# Minibinder variants against the regulator of nucleoside diphosphate kinase

The target was the regulator of nucleoside diphosphate kinase from Verrucomicrobiota.

Target sequence: MPTTLSPLYITRNDHTQLRLLVSALSPSGGSATIDRLRGELDRATVIDPAALPADIVSLGAHVKIEDLYTGEIEEYQLTLPEQADIGAGRLSILTPVGTALIGYRTGDIVEWPTPGGIRRLKIHAVTPRAAAAAASPHPKPARV

Starting binder sequence: SDEEMEEVKKLLKEYGGNLSEEGKKIIEKLFEEAFKNPDEIKKKGMTPQELVKENEDLLKDYSEKDKKLILIIFITIFYHLPIFQ

Modelled complex:
């Protein structure tokens, strides 16, 4: 199901890094995750990082998502595979969830099939890595 | 563990297309080591990066480019395997 017709916006650096990743993993066929990511890169509008709206998911962004069936809320940093560590909250772009999140924005619902049916996740909040780093010139309040 | 290694081989067909047959054997050896103590890996929350570091000798003769590719494919397959989830 095409859930939106909104264009995907990906920074120039992210687009380059993700193209290299897909090329490194260019299997002779069949990976739904790689094929989906490749398709997203093909249709993406490539922009300068300073022009990326803050509510759009980019590499390094922190993303708060809700599973709409269970109500479970999770927070992840979207990363390249080399930096993935689920226990530390770093989710690889090459997971089905990670691939589905790139380029979507706060309020969007992403869907994909699982053996148990279609999963639907709502994006509650996006904090870009650059914006989070820029915001830290003075101490932030502790998170609960 | 034979069933789990068959799943690794399936995933290597999907994700390892640019890897030489030698590189695929390295990934299989890395998973053979991981499958010796899967419960310990889950308990300790070991990352695939840590598993590669513990077995870095297997990669010593590879270029940095090939090591990176092996690492990317190993991590990707690792997070597809239910036994480590």
């Amino acid at each position: 199901m095409p859930t939106t017709l909104s264009p995907l916006y990906i920074t120039r650096n992210d687009h380059t890094q993700l193209r290299l990743l897909v090329s490194a993993l260019s299997p002779s066929g069949g990976s739904a995750t790689i094929d989906r990511l490749r398709g997203e890169l093909d249709r993406a509008t490539v922009i300068d990082p300073a022009a990326l709206p803050a509510d759009i998911v980019s590499l390094g962004a922190h993303v708060k998502i809700e599973d709409l069936y269970t109500g479970e809320i999770e927070e992840y940093q979207l990363t390249l595979p080399e930096q993935a560590d689920i226990g530390a909250g770093r989710l690889s772009i090459l997971t089905p969830v990670g691939t589905a999140l790139i380029g979507y924005r706060t309020g969007d619902i992403v869907e994909w099939p699982t053996p148990g049916g279609i999963r639907r996740l709502k994006i509650h909040a996006v904090t870009p890595r650059a914006a989070a780093a820029a915001a830290s010139p003075h101490p932030k309040p502790a998170r609960v | 563990s034979d069933e789990e290694m068959e799943e690794v081989k399936k995933l290597l067909k999907e994700y390892g297309g640019n890897l030489s047959e030698e590189g695929k054997k390295i990934i299989e050896k890395l998973f053979e080591e991981a499958f010796k103590n899967p419960d310990e890996i889950k308990k300790k929350g070991m990352t695939p990066q840590e598993l590669v570091k513990e077995n870095e000798d297997l990669l010593k003769d590879y270029s940095e480019k090939d090591k990176k590719l092996i690492l990317i494919i190993f991590i990707t397959i690792f997070y597809h395997l239910p036994i480590f989830q």

All structures and binding effects here are computed predictions, not measurements.

## 1. Q49F

The predicted grip of the Q49F variant on the target loosened sharply. In binder helix 4, Q49 had hydrogen-bonded to the backbone of target E82 and A84. A phenylalanine side chain cannot form such bonds, which may be why the variant could not be placed reliably on the target.

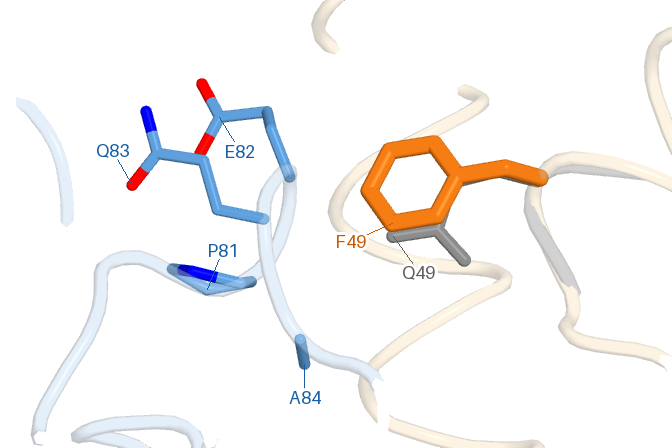
Q49F overlaid on the parent's pose, with the old side chain in gray, the new one in orange, and target P81, E82, Q83 and A84 in blue. Here and below, any dashes link polar atoms that lie close in one sampled model; the text follows the consensus of the predictions, so the two can differ.

## 2. E14Y

As a result of E14Y, predicted affinity decreased greatly. E14, in binder helix 1, had only grazed target L25, G30 and S31, yet tyrosine left the binding mode uncertain. Those light contacts did not explain so large a loss.

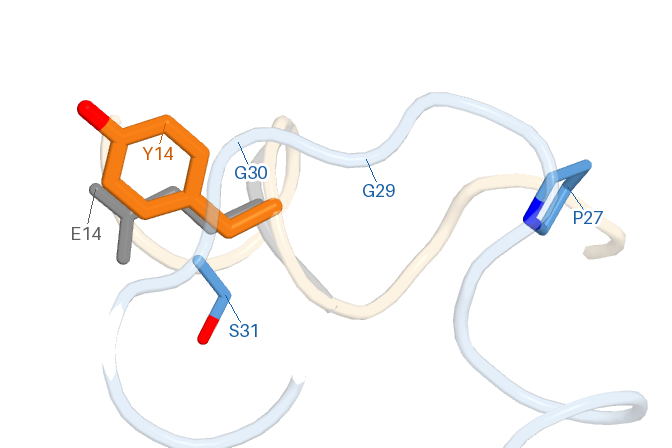
E14Y beside target P27, G29, G30 and S31.

## 3. I75A

I75A seemed to diminish modeled affinity severely. I75, in binder helix 5, had rested against target P81 and E82, and with alanine no dependable complex emerged. A lone methyl group was probably too small to cover that surface.

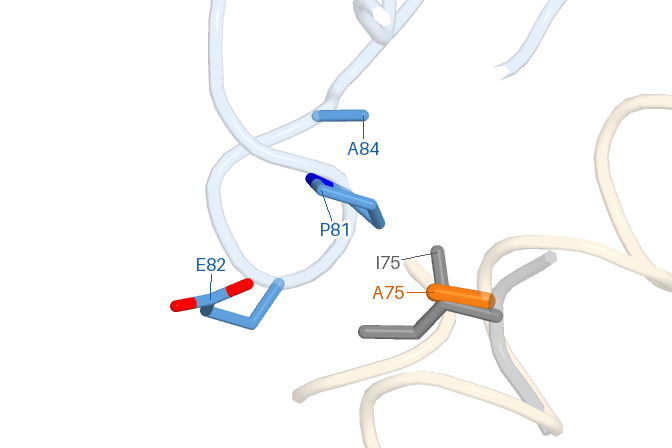
I75A with target P81, E82 and A84.

## 4. E14L

The modeled grip of the E14L variant loosened. Leucine brushed target L25, G30 and S31 as glutamate had, and also S26. Since both leucine and tyrosine fared worse, this position may have preferred a carboxylate, though the contacts showed no clear reason.

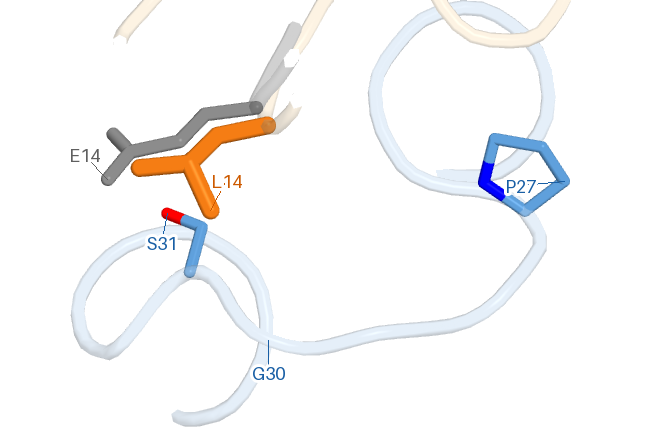
E14L near target P27, G30 and S31.

## 5. K65I/I75S

As a result of K65I/I75S, computed affinity fell steeply, and the binder's placement became uncertain. Both positions lay in helix 5, where K65 had made no consistent target contact and I75 had leaned on target P81 and E82. A small, polar serine plausibly gave up that packing, but its effect could not be separated from that of K65I.

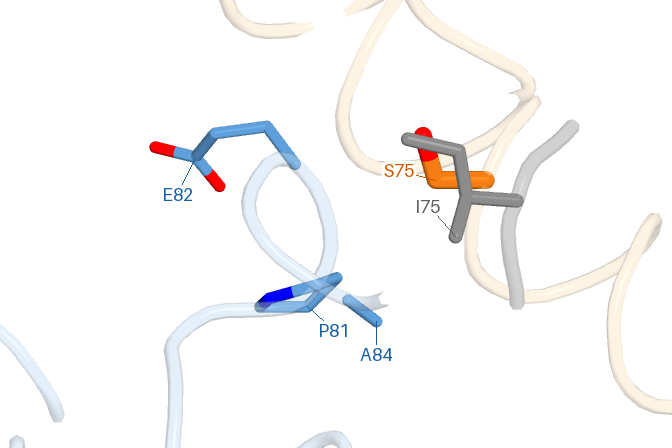
I75S with target P81, E82 and A84.

## 6. G17Y/I75W

G17Y/I75W appeared to weaken predicted binding greatly, leaving no well-defined complex. Binder G17 had sat in a loop just within reach of target P27, and I75 against target P81 and E82. Tyrosine may have restricted the loop, or tryptophan may have crowded the interface; neither was tested alone.

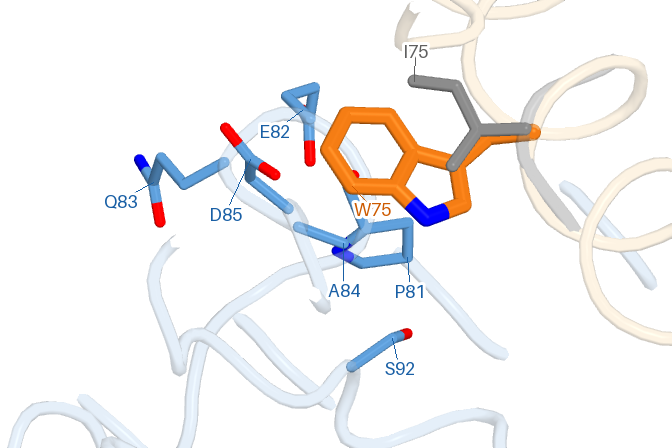
I75W overlaid on the parent's pose, among target P81 through D85 and S92.

## 7. Y15F/E50Q

The predicted grip of the Y15F/E50Q variant tightened, and it became the parent sequence. In binder helix 1, F15 lay against target I34 just as Y15 had. Position 50, in helix 4, made no lasting target contact before or after. Removing a hydroxyl may have suited the nonpolar I34, but the contacts did not reveal which mutation helped.

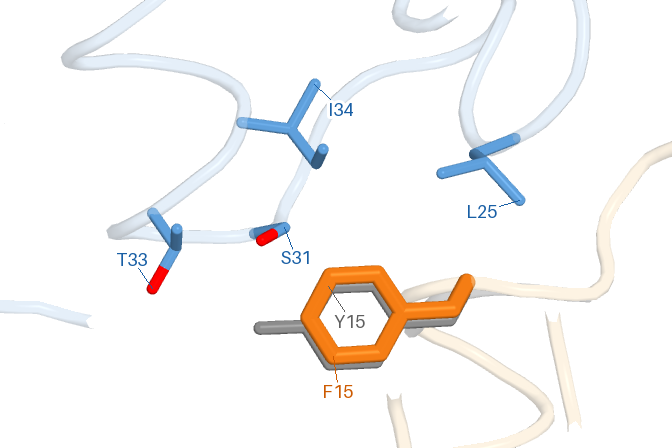
Y15F beside target L25, S31, T33 and I34.

## 8. N18I

With N18I, expected affinity decreased drastically. The binder's loop residue N18 had hydrogen-bonded to the backbone of target S23 and A24 while nestling against A24 and P27. Isoleucine gave no reliable bound arrangement, probably because it lacks the amide that engaged this backbone.

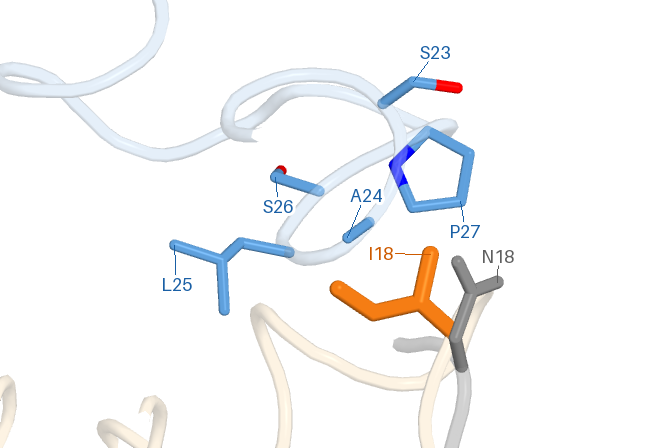
N18I overlaid on the parent's pose, next to target S23 through P27.

## 9. H80N

H80N seemed to enhance predicted affinity and was carried into the parent sequence. In binder helix 5, asparagine kept the hydrogen bond that histidine had made to the backbone of target L94. Elsewhere, binder E14 gained hydrogen bonds from its own backbone to target S31, and from its side chain to the backbone and side chain of target T33. The smaller residue may have let helix 1 settle more closely on the target.

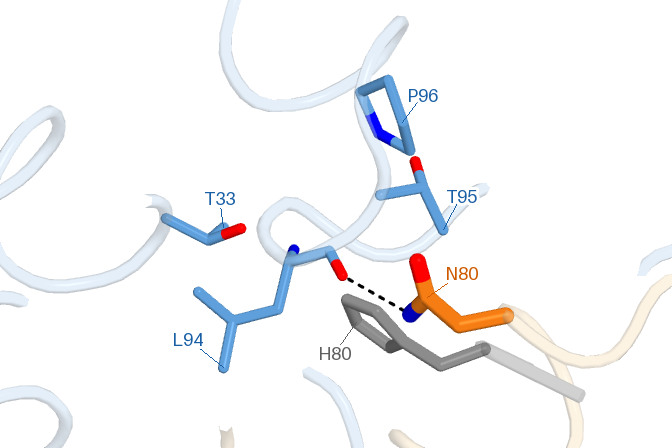
H80N with target T33, L94, T95 and P96.

## 10. N18L/Y79F

The computed grip of the N18L/Y79F variant slackened greatly, and its position on the target was unresolved. Binder N18 had hydrogen-bonded to the backbone of target A24 and contacted P27. Y79, in binder helix 5, had covered target A84 and I86 and bonded to the I86 backbone. Each mutation removed a polar group used at the interface, so either or both could have been responsible.

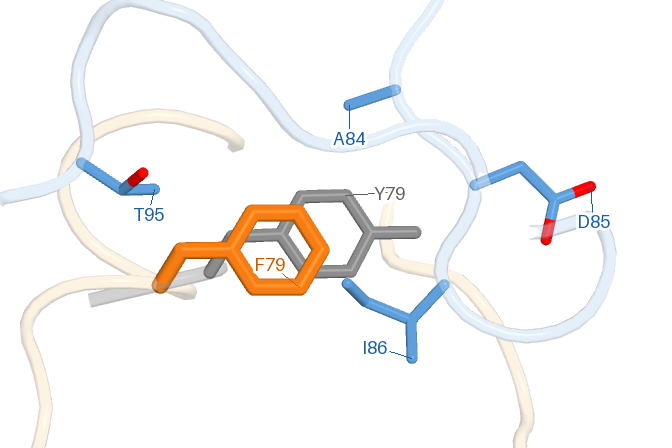
Y79F beside target A84, D85, I86 and T95.

## 11. T76Y

As a result of T76Y, modeled affinity dropped sharply. T76, in binder helix 5, had fitted against target L94, whereas tyrosine yielded no trustworthy complex. There was probably too little room for an aromatic ring.

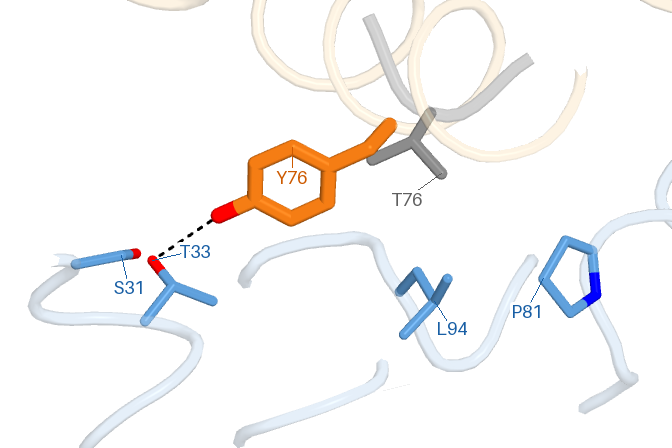
T76Y among target S31, T33, P81 and L94.

## 12. I75L

I75L seemed to diminish computed affinity greatly. Leucine still met target E82 but lost P81. Binder T47, in a loop, also came away from target D85, and binder Y79 lost its hydrogen bond to the target I86 backbone. Leucine and isoleucine are the same size, so the branching of the side chain likely mattered for seating this part of the binder.

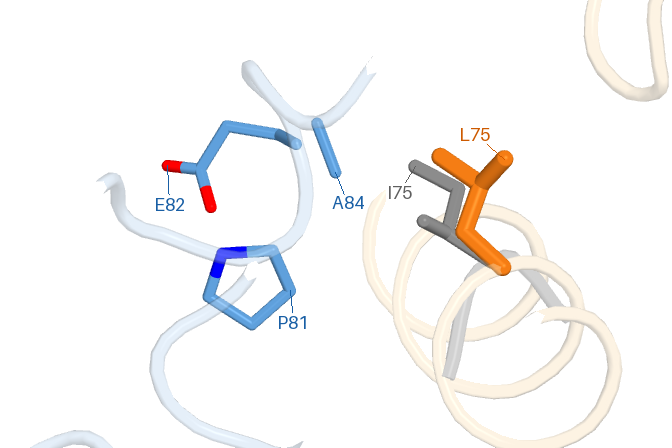
I75L with target P81, E82 and A84.

## 13. I73T

The grip of the I73T variant was predicted to tighten, and the mutation joined the parent sequence. In binder helix 5, I73 had pressed against target L25, which threonine only skimmed. The hydrogen bond from the binder's E14 backbone to target S31 also disappeared. These reduced contacts did not account for the gain.

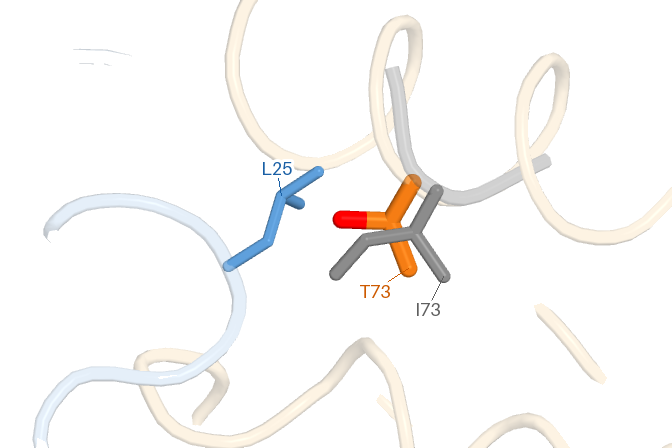
I73T next to target L25.

## 14. N80Q

As a result of N80Q, predicted affinity decreased. Glutamine hydrogen-bonded to the backbone of target L94 as asparagine had. Its extra methylene may have made that bond more costly to form, consistent with compact asparagine also outperforming histidine.

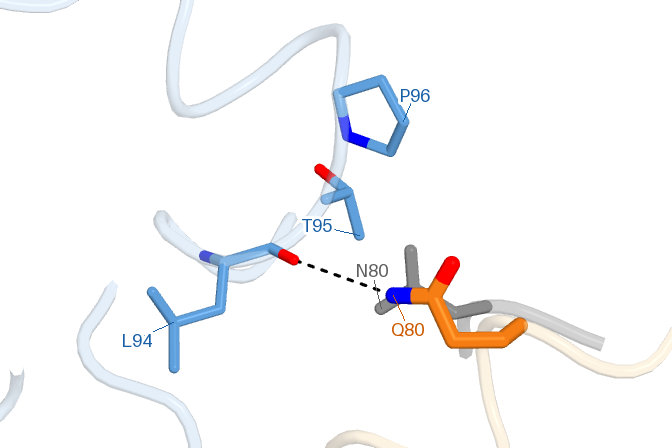
N80Q beside target L94, T95 and P96.

## 15. Q49M/N80I

Q49M/N80I appeared to reduce modeled affinity by a wide margin. Binder M49 lay against target E82 without glutamine's bonds to the E82 and A84 backbone, while I80 lost the bond to target L94 and found no stable substitute. Binder F15 also parted from target T33, and binder G17 and Y79 lost their hydrogen bonds to the backbone of target L25 and I86, respectively. Removing both amides probably unsettled the wider interface, though the share of each was unknown.

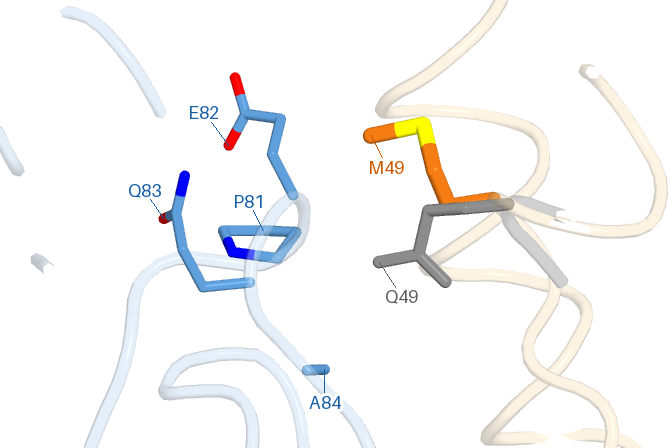
Q49M with target P81, E82, Q83 and A84.

## 16. Y79R

The expected grip of the Y79R variant loosened severely. Arginine stayed against target A84 and hydrogen-bonded to its backbone, but gave up tyrosine's packing and hydrogen bond at target I86. The binder also lost the T47 contact with target D85, the Q49 bond to target A84, and the salt bridge from K68 to target E82.

In exchange, the binder's E14 backbone bonded to target S31 again, and binder I72 and T76 reached target L21 and L25, respectively. The pattern suggested a shift away from the target's E82 to I86 stretch, for which the new contacts did not compensate.

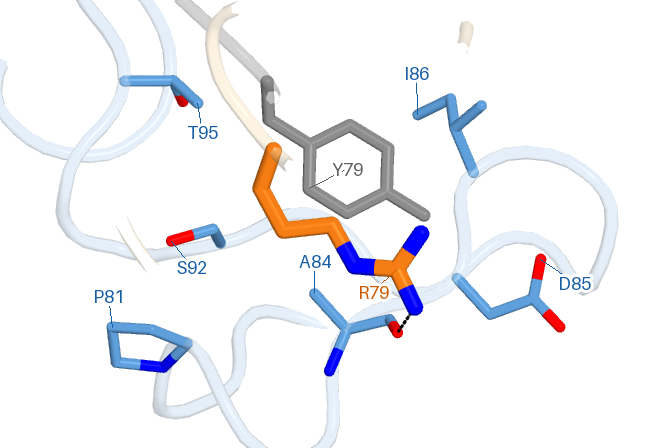
Y79R among target P81, A84, D85, I86, S92 and T95.

## The final design and the target's preferences

The best design carried Y15F/E50Q/I73T/H80N and was predicted to bind far better than the starting binder, in a confidently modeled complex.

Final binder sequence: SDEEMEEVKKLLKEFGGNLSEEGKKIIEKLFEEAFKNPDEIKKKGMTPQQLVKENEDLLKDYSEKDKKLILITFITIFYNLPIFQ

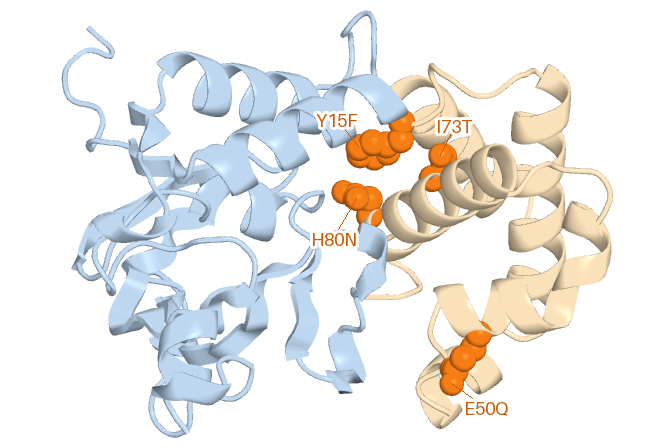
The whole final complex, with the target in pale blue, the binder in pale orange, and side chains that differ from the start as orange spheres.

The predictions favored a binder that met the target's backbone with polar side chains: N18 at target S23 and A24, Q49 at target E82 and A84, and a short amide, N80, at target L94. Glutamate was preferred at binder position 14, where it ultimately hydrogen-bonded to target S31 through T33. Binder Y79 supplied both a ring for packing and a hydroxyl for the target I86 backbone.

Packing appeared to depend on fit more than on hydrophobicity. Helix 5 did best with isoleucine at 75 against target P81, a small threonine at 76 against target L94, and threonine at 73. In helix 1, an aromatic F15 covered target T33 and I34. Binder T47, K68, L69 and I72 also lined the interface but were never varied, and G17, paired backbone to backbone with target L25, was never varied alone.

The predictions disfavored hydrophobic replacements for the hydrogen-bonding side chains, a bulky ring at binder position 76, arginine at 79, a longer amide at 80, and even the conservative change to leucine at 75.